# Stepwise mutation of a minibinder against a Sedimentibacter replication protein

The target is a replication protein from Sedimentibacter.

Target sequence: MAAFRKIDIRYWQDGYILSITYKEKCFYIYLMTNSKTAQCGIFELPKKIIEVELGLDKDDIELLLKKFINDKKILYSEGTNEIMIINWIKYNGSMSPKVIERVISELKSVKNKEFVEKYLDLSNALGYKINRAMVIDDTSVDTEQKKN

Starting binder sequence: GEKKRLFERLTGLLDEAQEALDEKRFEETRRIIQEIFRLLREEGYRIMAPAVANALQMLADQLNEEHERKAAQ

The predicted pose of the binder on its target:
Amino acid sequence: MAAFRKIDIRYWQDGYILSITYKEKCFYIYLMTNSKTAQCGIFELPKKIIEVELGLDKDDIELLLKKFINDKKILYSEGTNEIMIINWIKYNGSMSPKVIERVISELKSVKNKEFVEKYLDLSNALGYKINRAMVIDDTSVDTEQKKN
Amino acid sequence: GEKKRLFERLTGLLDEAQEALDEKRFEETRRIIQEIFRLLREEGYRIMAPAVANALQMLADQLNEEHERKAAQ
Repeated sequence: MAAFRKIDIRYWQDGYILSITYKEKCFYIYLMTNSKTAQCGIFELPKKIIEVELGLDKDDIELLLKKFINDKKILYSEGTNEIMIINWIKYNGSMSPKVIERVISELKSVKNKEFVEKYLDLSNALGYKINRAMVIDDTSVDTEQKKN
Repeated sequence: GEKKRLFERLTGLLDEAQEALDEKRFEETRRIIQEIFRLLREEGYRIMAPAVANALQMLADQLNEEHERKAAQ
């Protein structure tokens, strides 16, 4: 019997989750449990990996991603192939210093810095102590760019 | 392809099991859950299995809870 990752019980008790089809439920579970997932909930997940892992075609994946984007459950960055699971912190967050240190390290590696900013807003609203200076190095972004 | 059809068949069976459970058809629900489990074992499908297995476990727990609740009436 193959071992599998269990989803937080609060996933199954969420009214939104109760209202969607099992195809949609299983797709969303896949987004939260695949091998690319990161502790911060922002990670690279090229659509072609989803195609290979779920066997769905490009059109199916576009429709499913669009649904969850429209429902404000995920964000997807076409230019960097990164996904952000918006409610990740709510279900998977930890105040453990070791976990927070891992999250900071991961956030530094995120290419789409708008996702990092969104993470900071969400984490701050939930009481986590991660600020922008810990994860965004403005010296790696040319100072001319800040005029934008 | 074949993998897409399997994913759609598994998730369709999950929808059917949920519908049967909502209508308290416990024997039918159990039979569908067993069919899903059989397909997962026989098809050797590892990547899709965690998502489907999570859903299957939730349905099985729900079935047990509903069956016990009805028996207590």

All structures and outcomes described here are computed predictions, and none comes from an experiment.

## Step 1: E8M+L14M+A51V

The binder mutations E8M+L14M+A51V are predicted to be helpful, and the variant becomes the incumbent, the design on which further mutations are made. Binder E8 forms a salt bridge with target K23 but lies near the like-charged target D60; M8 instead rests against K23, plausibly relieving that repulsion. Binder M14 keeps the contact with target Y22 and adds C26, while V51 brings more nonpolar surface than alanine to the same target residues, C26, I29 and Y30. The gain cannot be assigned to any one mutation.

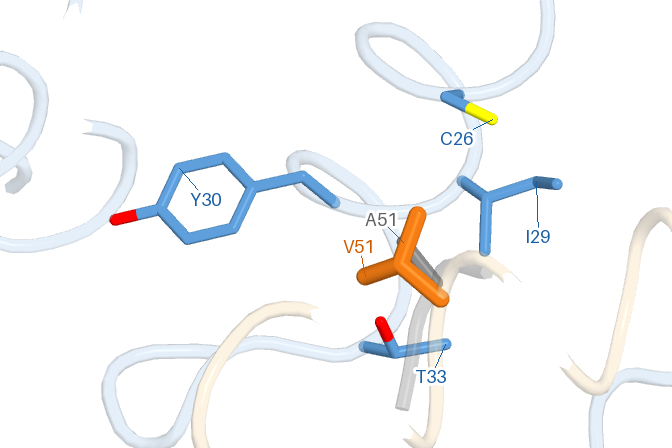
A51V beside target C26, I29 and Y30, with the old side chain gray, the new one orange and target residues blue. Dashes in these pictures mark polar contacts in a single prediction; only those that persist from model to model count as bonds in the text.

## Step 2: M14I+Y45T+L59E

With M14I+Y45T+L59E, the modelled interface deteriorates sharply, and the incumbent stays. In the incumbent, M14 and L59 lie against target Y22, while loop residue Y45 touches target L54 and hydrogen-bonds to its backbone. The variant cannot be placed reliably, but threonine may be too short to replace tyrosine, and glutamate may suit an aromatic neighbour poorly.

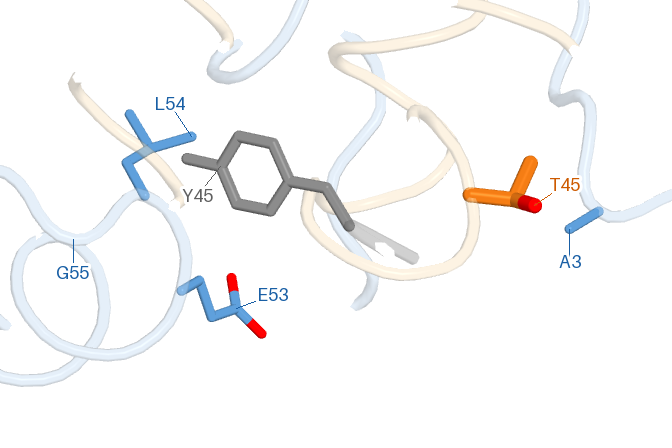
Y45T near target E53, L54 and G55, overlaid on the incumbent's pose.

## Step 3: F7K+I47F+N54G

F7K+I47F+N54G is predicted to be very harmful and leaves the binding mode uncertain. The incumbent's F7 sits among target K23, C26 and L56, so lysine would bring charge to a largely nonpolar site beside another lysine. Binder I47 contacts target E53, and N54 only grazes the target, although glycine there could destabilize helix 3.

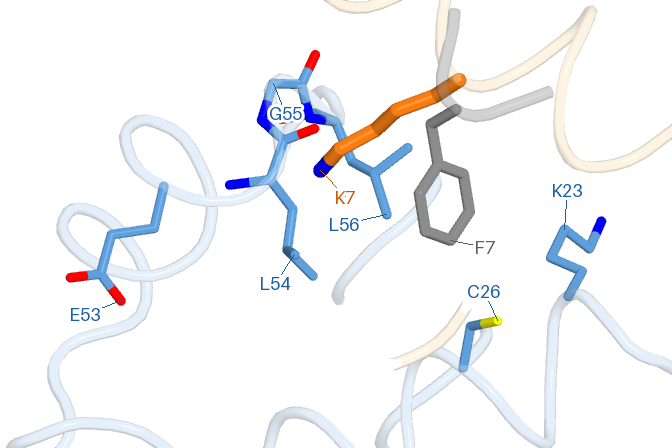
F7K among target K23, C26 and L56, superimposed on the incumbent's pose.

## Step 4: M14I+Y45M

The modelled interface deteriorates greatly under M14I+Y45M, and no dependable complex emerges. Methionine lacks the hydroxyl with which binder Y45 can bond to the backbone of target L54. Branched isoleucine may not span target Y22 and C26 as the flexible M14 does. Step 2 alters both positions too, so their effects remain entangled.

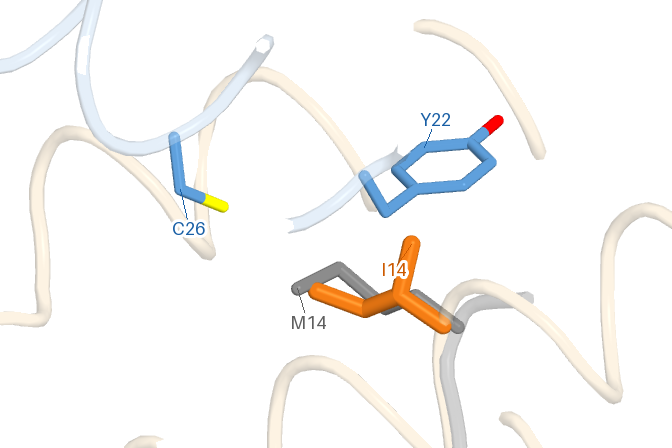
M14I beside target Y22 and C26, overlaid on the incumbent's pose.

## Step 5: T11D+P50I

T11D+P50I is predicted to be strongly harmful, with the binder's placement unresolved. Binder T11, in helix 1, nestles against target Y22, K23 and C26, where a carboxylate would probably be costly to shield from water. Binder P50 has no consistent target partner, so lost contacts cannot explain any effect of replacing it.

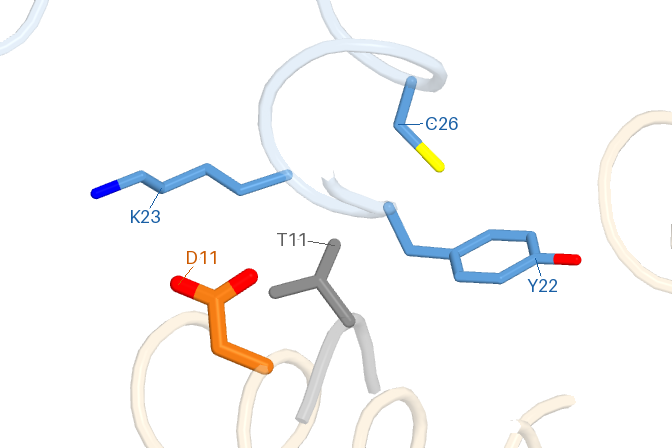
T11D against target Y22, K23 and C26, shown in the incumbent's pose.

## Step 6: T11F+I47W+A55I

Combining T11F+I47W+A55I makes the modelled interface deteriorate severely. All three mutations enlarge binder residues that already touch the target: T11 at target Y22, K23 and C26, I47 at E53, and A55 at W12 and Y22. Crowding is a reasonable explanation, though the variant's geometry is too uncertain to locate a clash.

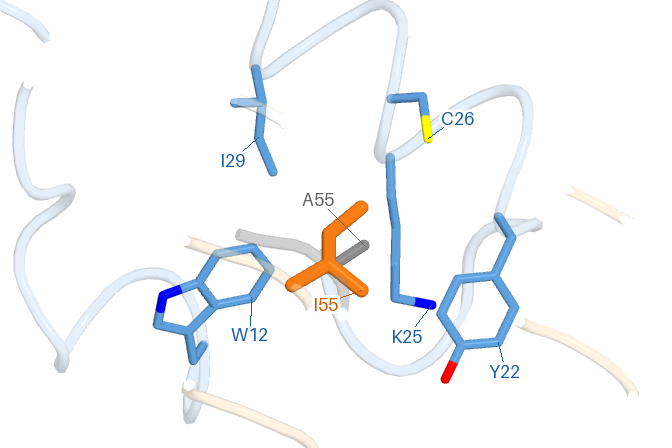
A55I near target W12, Y22 and I29.

## Step 7: P50Y+N54W

The pair P50Y+N54W is predicted to be very harmful and yields no trustworthy arrangement. Little existing contact is at stake, since binder P50 has no steady partner and N54 only brushes target I7, W12 and I29. The contacts therefore do not explain the loss; two added aromatic side chains may simply not fit.

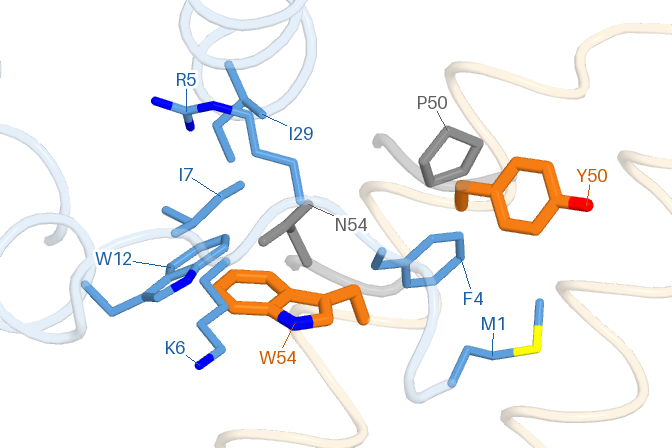
P50Y+N54W near target F4, I7, W12 and I29.

## Step 8: K3P+M48L

K3P+M48L is predicted to be harmless but brings no clear gain, so it is not carried forward. Binder K3 hydrogen-bonds to the backbone of target V52 and rests on G55, whereas P3 merely skims target L54 and G55. Binder L48 keeps the methionine's contact with target L54 but loses C26.

Elsewhere, binder F7 gains target L54 and binder M8 gains target L56, while binder Y45 loses its hydrogen bond and V51 parts from target I29. These shifts may roughly cancel.

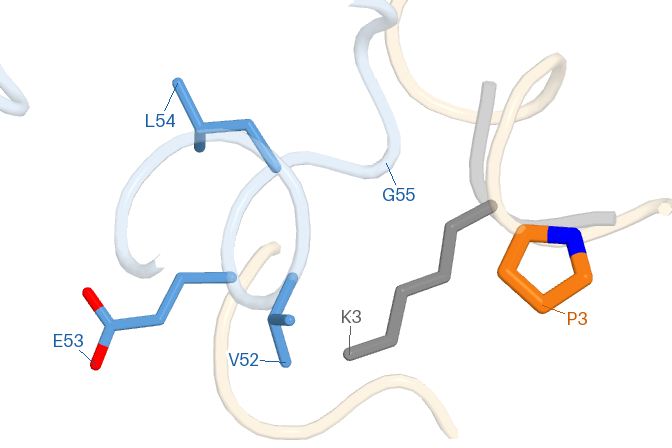
K3P beside target V52, L54 and G55.

## Step 9: K3E+A53L+Q62R

Under K3E+A53L+Q62R, the modelled interface deteriorates drastically, leaving no reliable contacts to inspect. Of the three binder residues, only K3 steadily touches the target. Glutamate cannot donate lysine's hydrogen bond to the backbone of target V52 and may be repelled by this acidic region, although the two helix 3 mutations could also contribute.

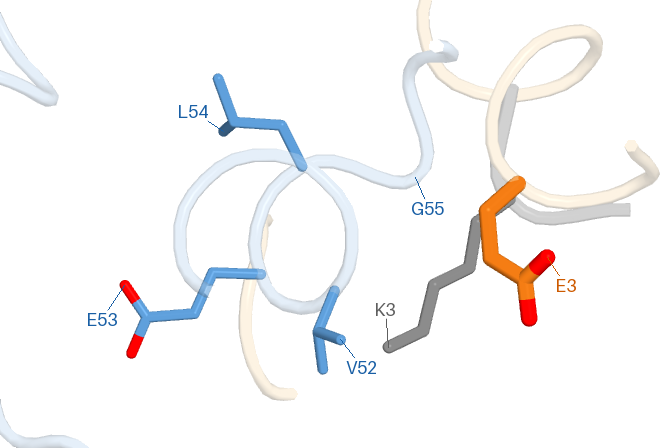
K3E beside target V52, E53 and G55.

## Step 10: K3Q+F7I+L59W

K3Q+F7I+L59W is predicted to be highly harmful, and the binder finds no well-defined position. Isoleucine may underfill the space that binder F7 occupies among target K23, C26 and L56, while tryptophan may crowd target Y22. The bond from binder K3 to target V52 is also at risk, but step 8 suggests its loss can be tolerated.

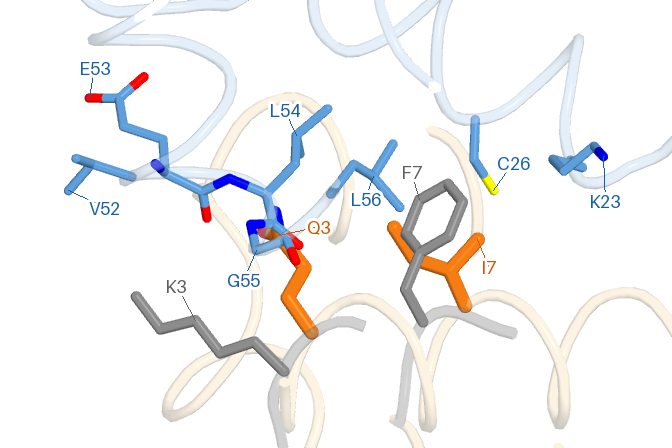
K3Q+F7I near target C26, V52 and L56, overlaid on the incumbent's pose.

## Step 11: Y45F+V51M

The modelled interface deteriorates with Y45F+V51M, though less than in step 10. Lacking the hydroxyl, binder F45 loses the hydrogen bond to target L54 and retains only glancing contact with E53 and L54. Binder M51 keeps target C26, I29 and Y30 and adds L54. A looser loop or an overfilled site could be responsible; an extra contact does not guarantee a better design.

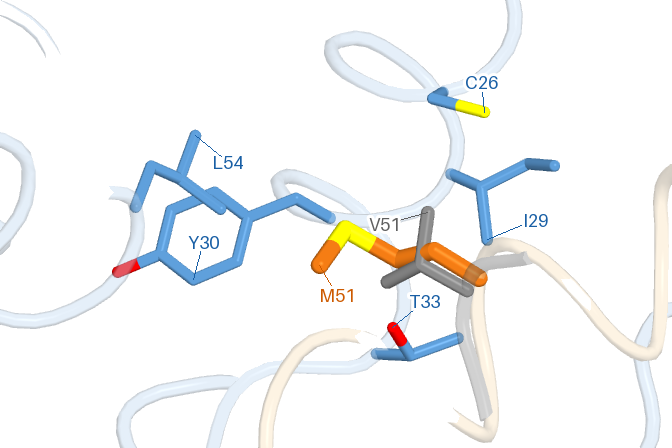
V51M against target C26, I29, Y30 and L54.

## Step 12: Y45M+P50Y+V51I

Y45M+P50Y+V51I is predicted to be severely harmful, with no credible docking geometry. The binder loses the tyrosine that bonds to target L54 and adds bulk facing target C26, I29 and Y30. Y45M and P50Y also appear in steps 4 and 7, respectively, which casts suspicion on both without isolating either.

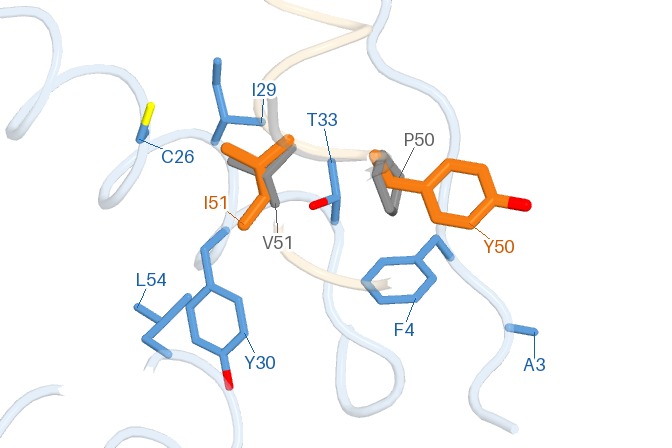
P50Y+V51I near target F4, C26, I29 and Y30.

## Step 13: D15L+I47E+V51F

After D15L+I47E+V51F, the modelled interface deteriorates steeply and becomes ill-defined. Each mutation has a plausible cost. Leucine cannot reproduce the hydrogen bond from binder D15 to the backbone of target Y22, glutamate would face the like-charged target E53, and phenylalanine may be too large for the valine's site on target C26, I29 and Y30.

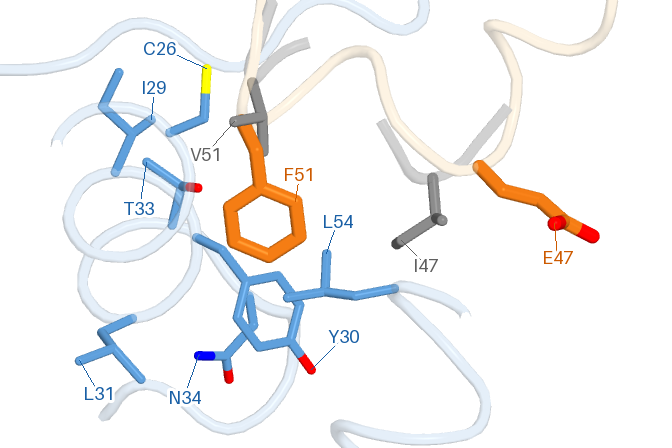
I47E+V51F near target C26, I29 and Y30, superimposed on the incumbent's pose.

## Step 14: K4L+M48R+A53L

The set K4L+M48R+A53L is predicted to be very harmful, and its own contacts cannot be trusted. Replacing binder K4 removes salt bridges to target D57 and D60. Arginine introduces charge where binder M48 meets the nonpolar target C26 and L54. Either mismatch could matter, whereas binder A53 has no stable contact to lose.

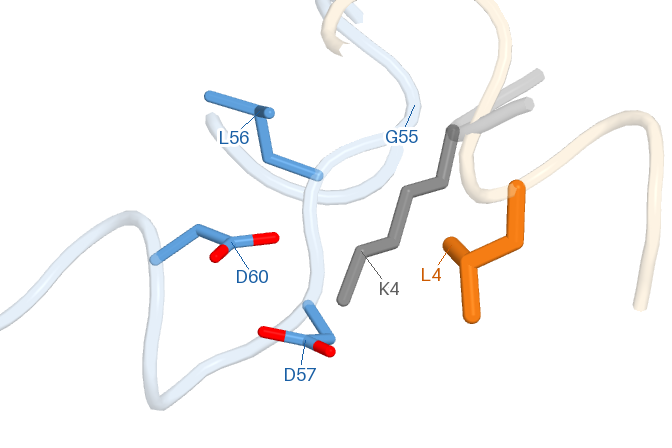
K4L beside target D57 and D60.

## Step 15: K4F+T11Q+M14Y

The modelled interface deteriorates heavily with K4F+T11Q+M14Y, leaving the binder's orientation in doubt. Phenylalanine cannot pair with target D57 and D60 as binder K4 does. Binder T11 and M14 both lean on target Y22 and C26, so enlarging them together may push helix 1 away.

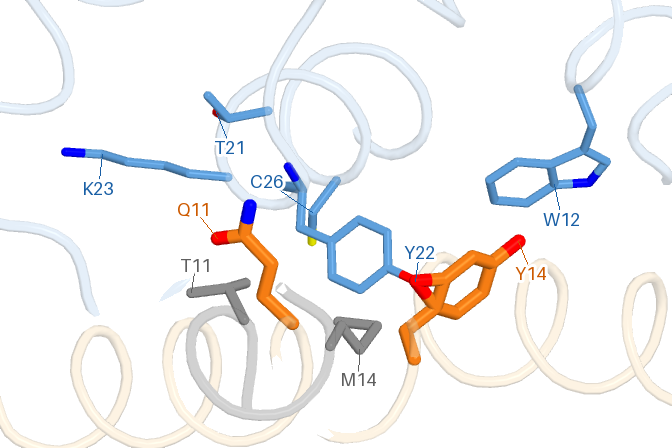
T11Q+M14Y around target Y22, K23 and C26.

## Step 16: F7L+D15Y+L59I

F7L+D15Y+L59I is predicted to be strongly harmful and gives no convincing complex. Leucine offers target K23, C26 and L56 less surface than the ring of binder F7. Binder D15 and L59 both contact target Y22, so their replacements probably disturb the packing there, along with the aspartate's hydrogen bond.

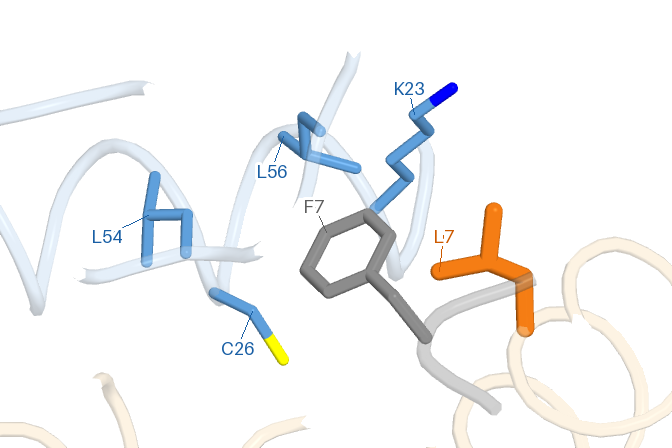
F7L among target K23, C26 and L56.

## Step 17: F7Y+D15N

With F7Y+D15N, the modelled interface deteriorates sharply, although both mutations are conservative. The variant's placement is unreliable, but the added hydroxyl may lack room or a partner near target C26 and L56. Neutral asparagine may also accept a hydrogen bond from the backbone of target Y22 less effectively than aspartate.

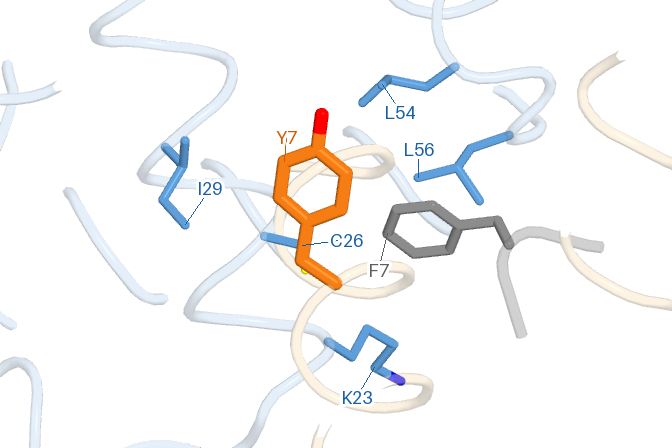
F7Y among target K23, C26 and L56, shown in the incumbent's pose.

## Step 18: K3E+K4E

The double charge reversal K3E+K4E is predicted to be very harmful, with no settled binding mode. In the incumbent, K3 bonds to the backbone of target V52 and K4 pairs with target D57 and D60. Two glutamates probably turn attraction to this acidic stretch into repulsion.

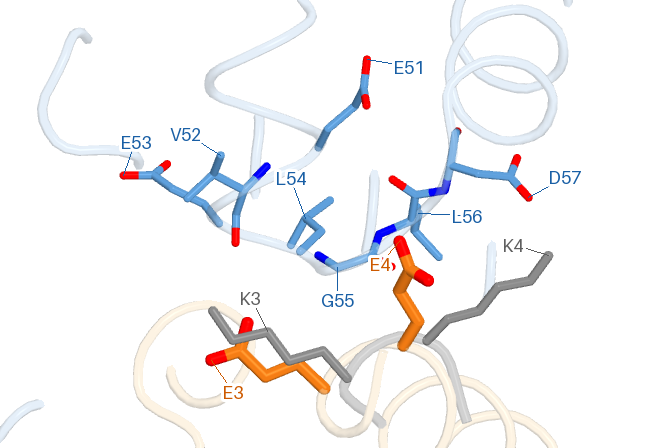
K3E+K4E near target V52, E53 and D57, overlaid on the incumbent's pose.

## Step 19: K3L+P50R

With K3L+P50R, the modelled interface improves greatly, and the variant becomes the incumbent. Binder L3 gives up the lysine's hydrogen bond to target V52 and lies against both L54 and G55. Binder R50 just reaches target F4, where proline had no steady contact.

Binder M48 also gains a backbone-to-backbone hydrogen bond with target E53, while binder M14 loses target C26 and Y45 loses its bond to target L54. Better nonpolar packing at position 3, or a resettling of helix 3 without proline, could explain the gain, but neither mutation is tested alone.

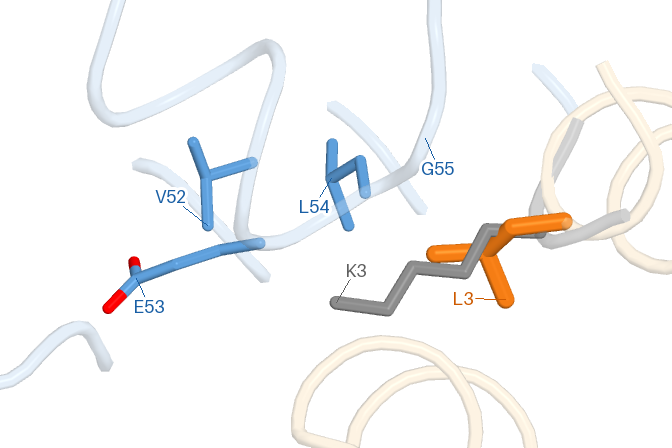
K3L beside target V52, L54 and G55.

## The final design and what the target favors

The best design overall carries K3L+E8M+L14M+P50R+A51V, from steps 1 and 19. Its modelled interface is greatly improved over the start and is predicted with confidence.

Final binder sequence: GELKRLFMRLTGLMDEAQEALDEKRFEETRRIIQEIFRLLREEGYRIMARVVANALQMLADQLNEEHERKAAQ

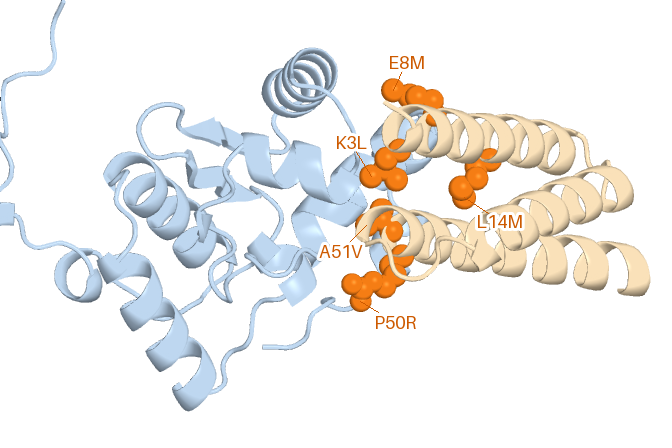
The final complex, with the target pale blue, the binder pale orange and side chains that differ from the start as orange spheres.

The predictions favor a closely fitted, largely nonpolar face on binder helices 1 and 3, supported by a few polar contacts. On helix 1, this means leucine at position 3 against target L54 and G55, a positive K4 for target D57 and D60, the F7 ring on target C26 and L56, and an uncharged M8 along target K23. Target Y22 is surrounded by the binder's compact T11, flexible M14 and hydrogen-bonding D15 and Q18.

On helix 3, the predictions favor small to medium hydrophobic residues: I47 on target Y30 and E53, M48 on target L54, V51 on target C26, I29 and Y30, A55 on target W12 and Y22, and M58 on target I9 and W12. Binder N54 and, more lightly, R50 meet target F4. Every variant replacing binder Y45 fares worse, although its hydrogen bond appears dispensable.

The predictions disfavor variants with acidic residues at binder positions 3, 4, 11 or 47, charge at 7, 48 or 59, extra bulk at 11, 54 or 55, anything larger than valine at 51, or replacement of K4, F7 or D15. Because every step combines mutations, these preferences for individual positions remain inferences.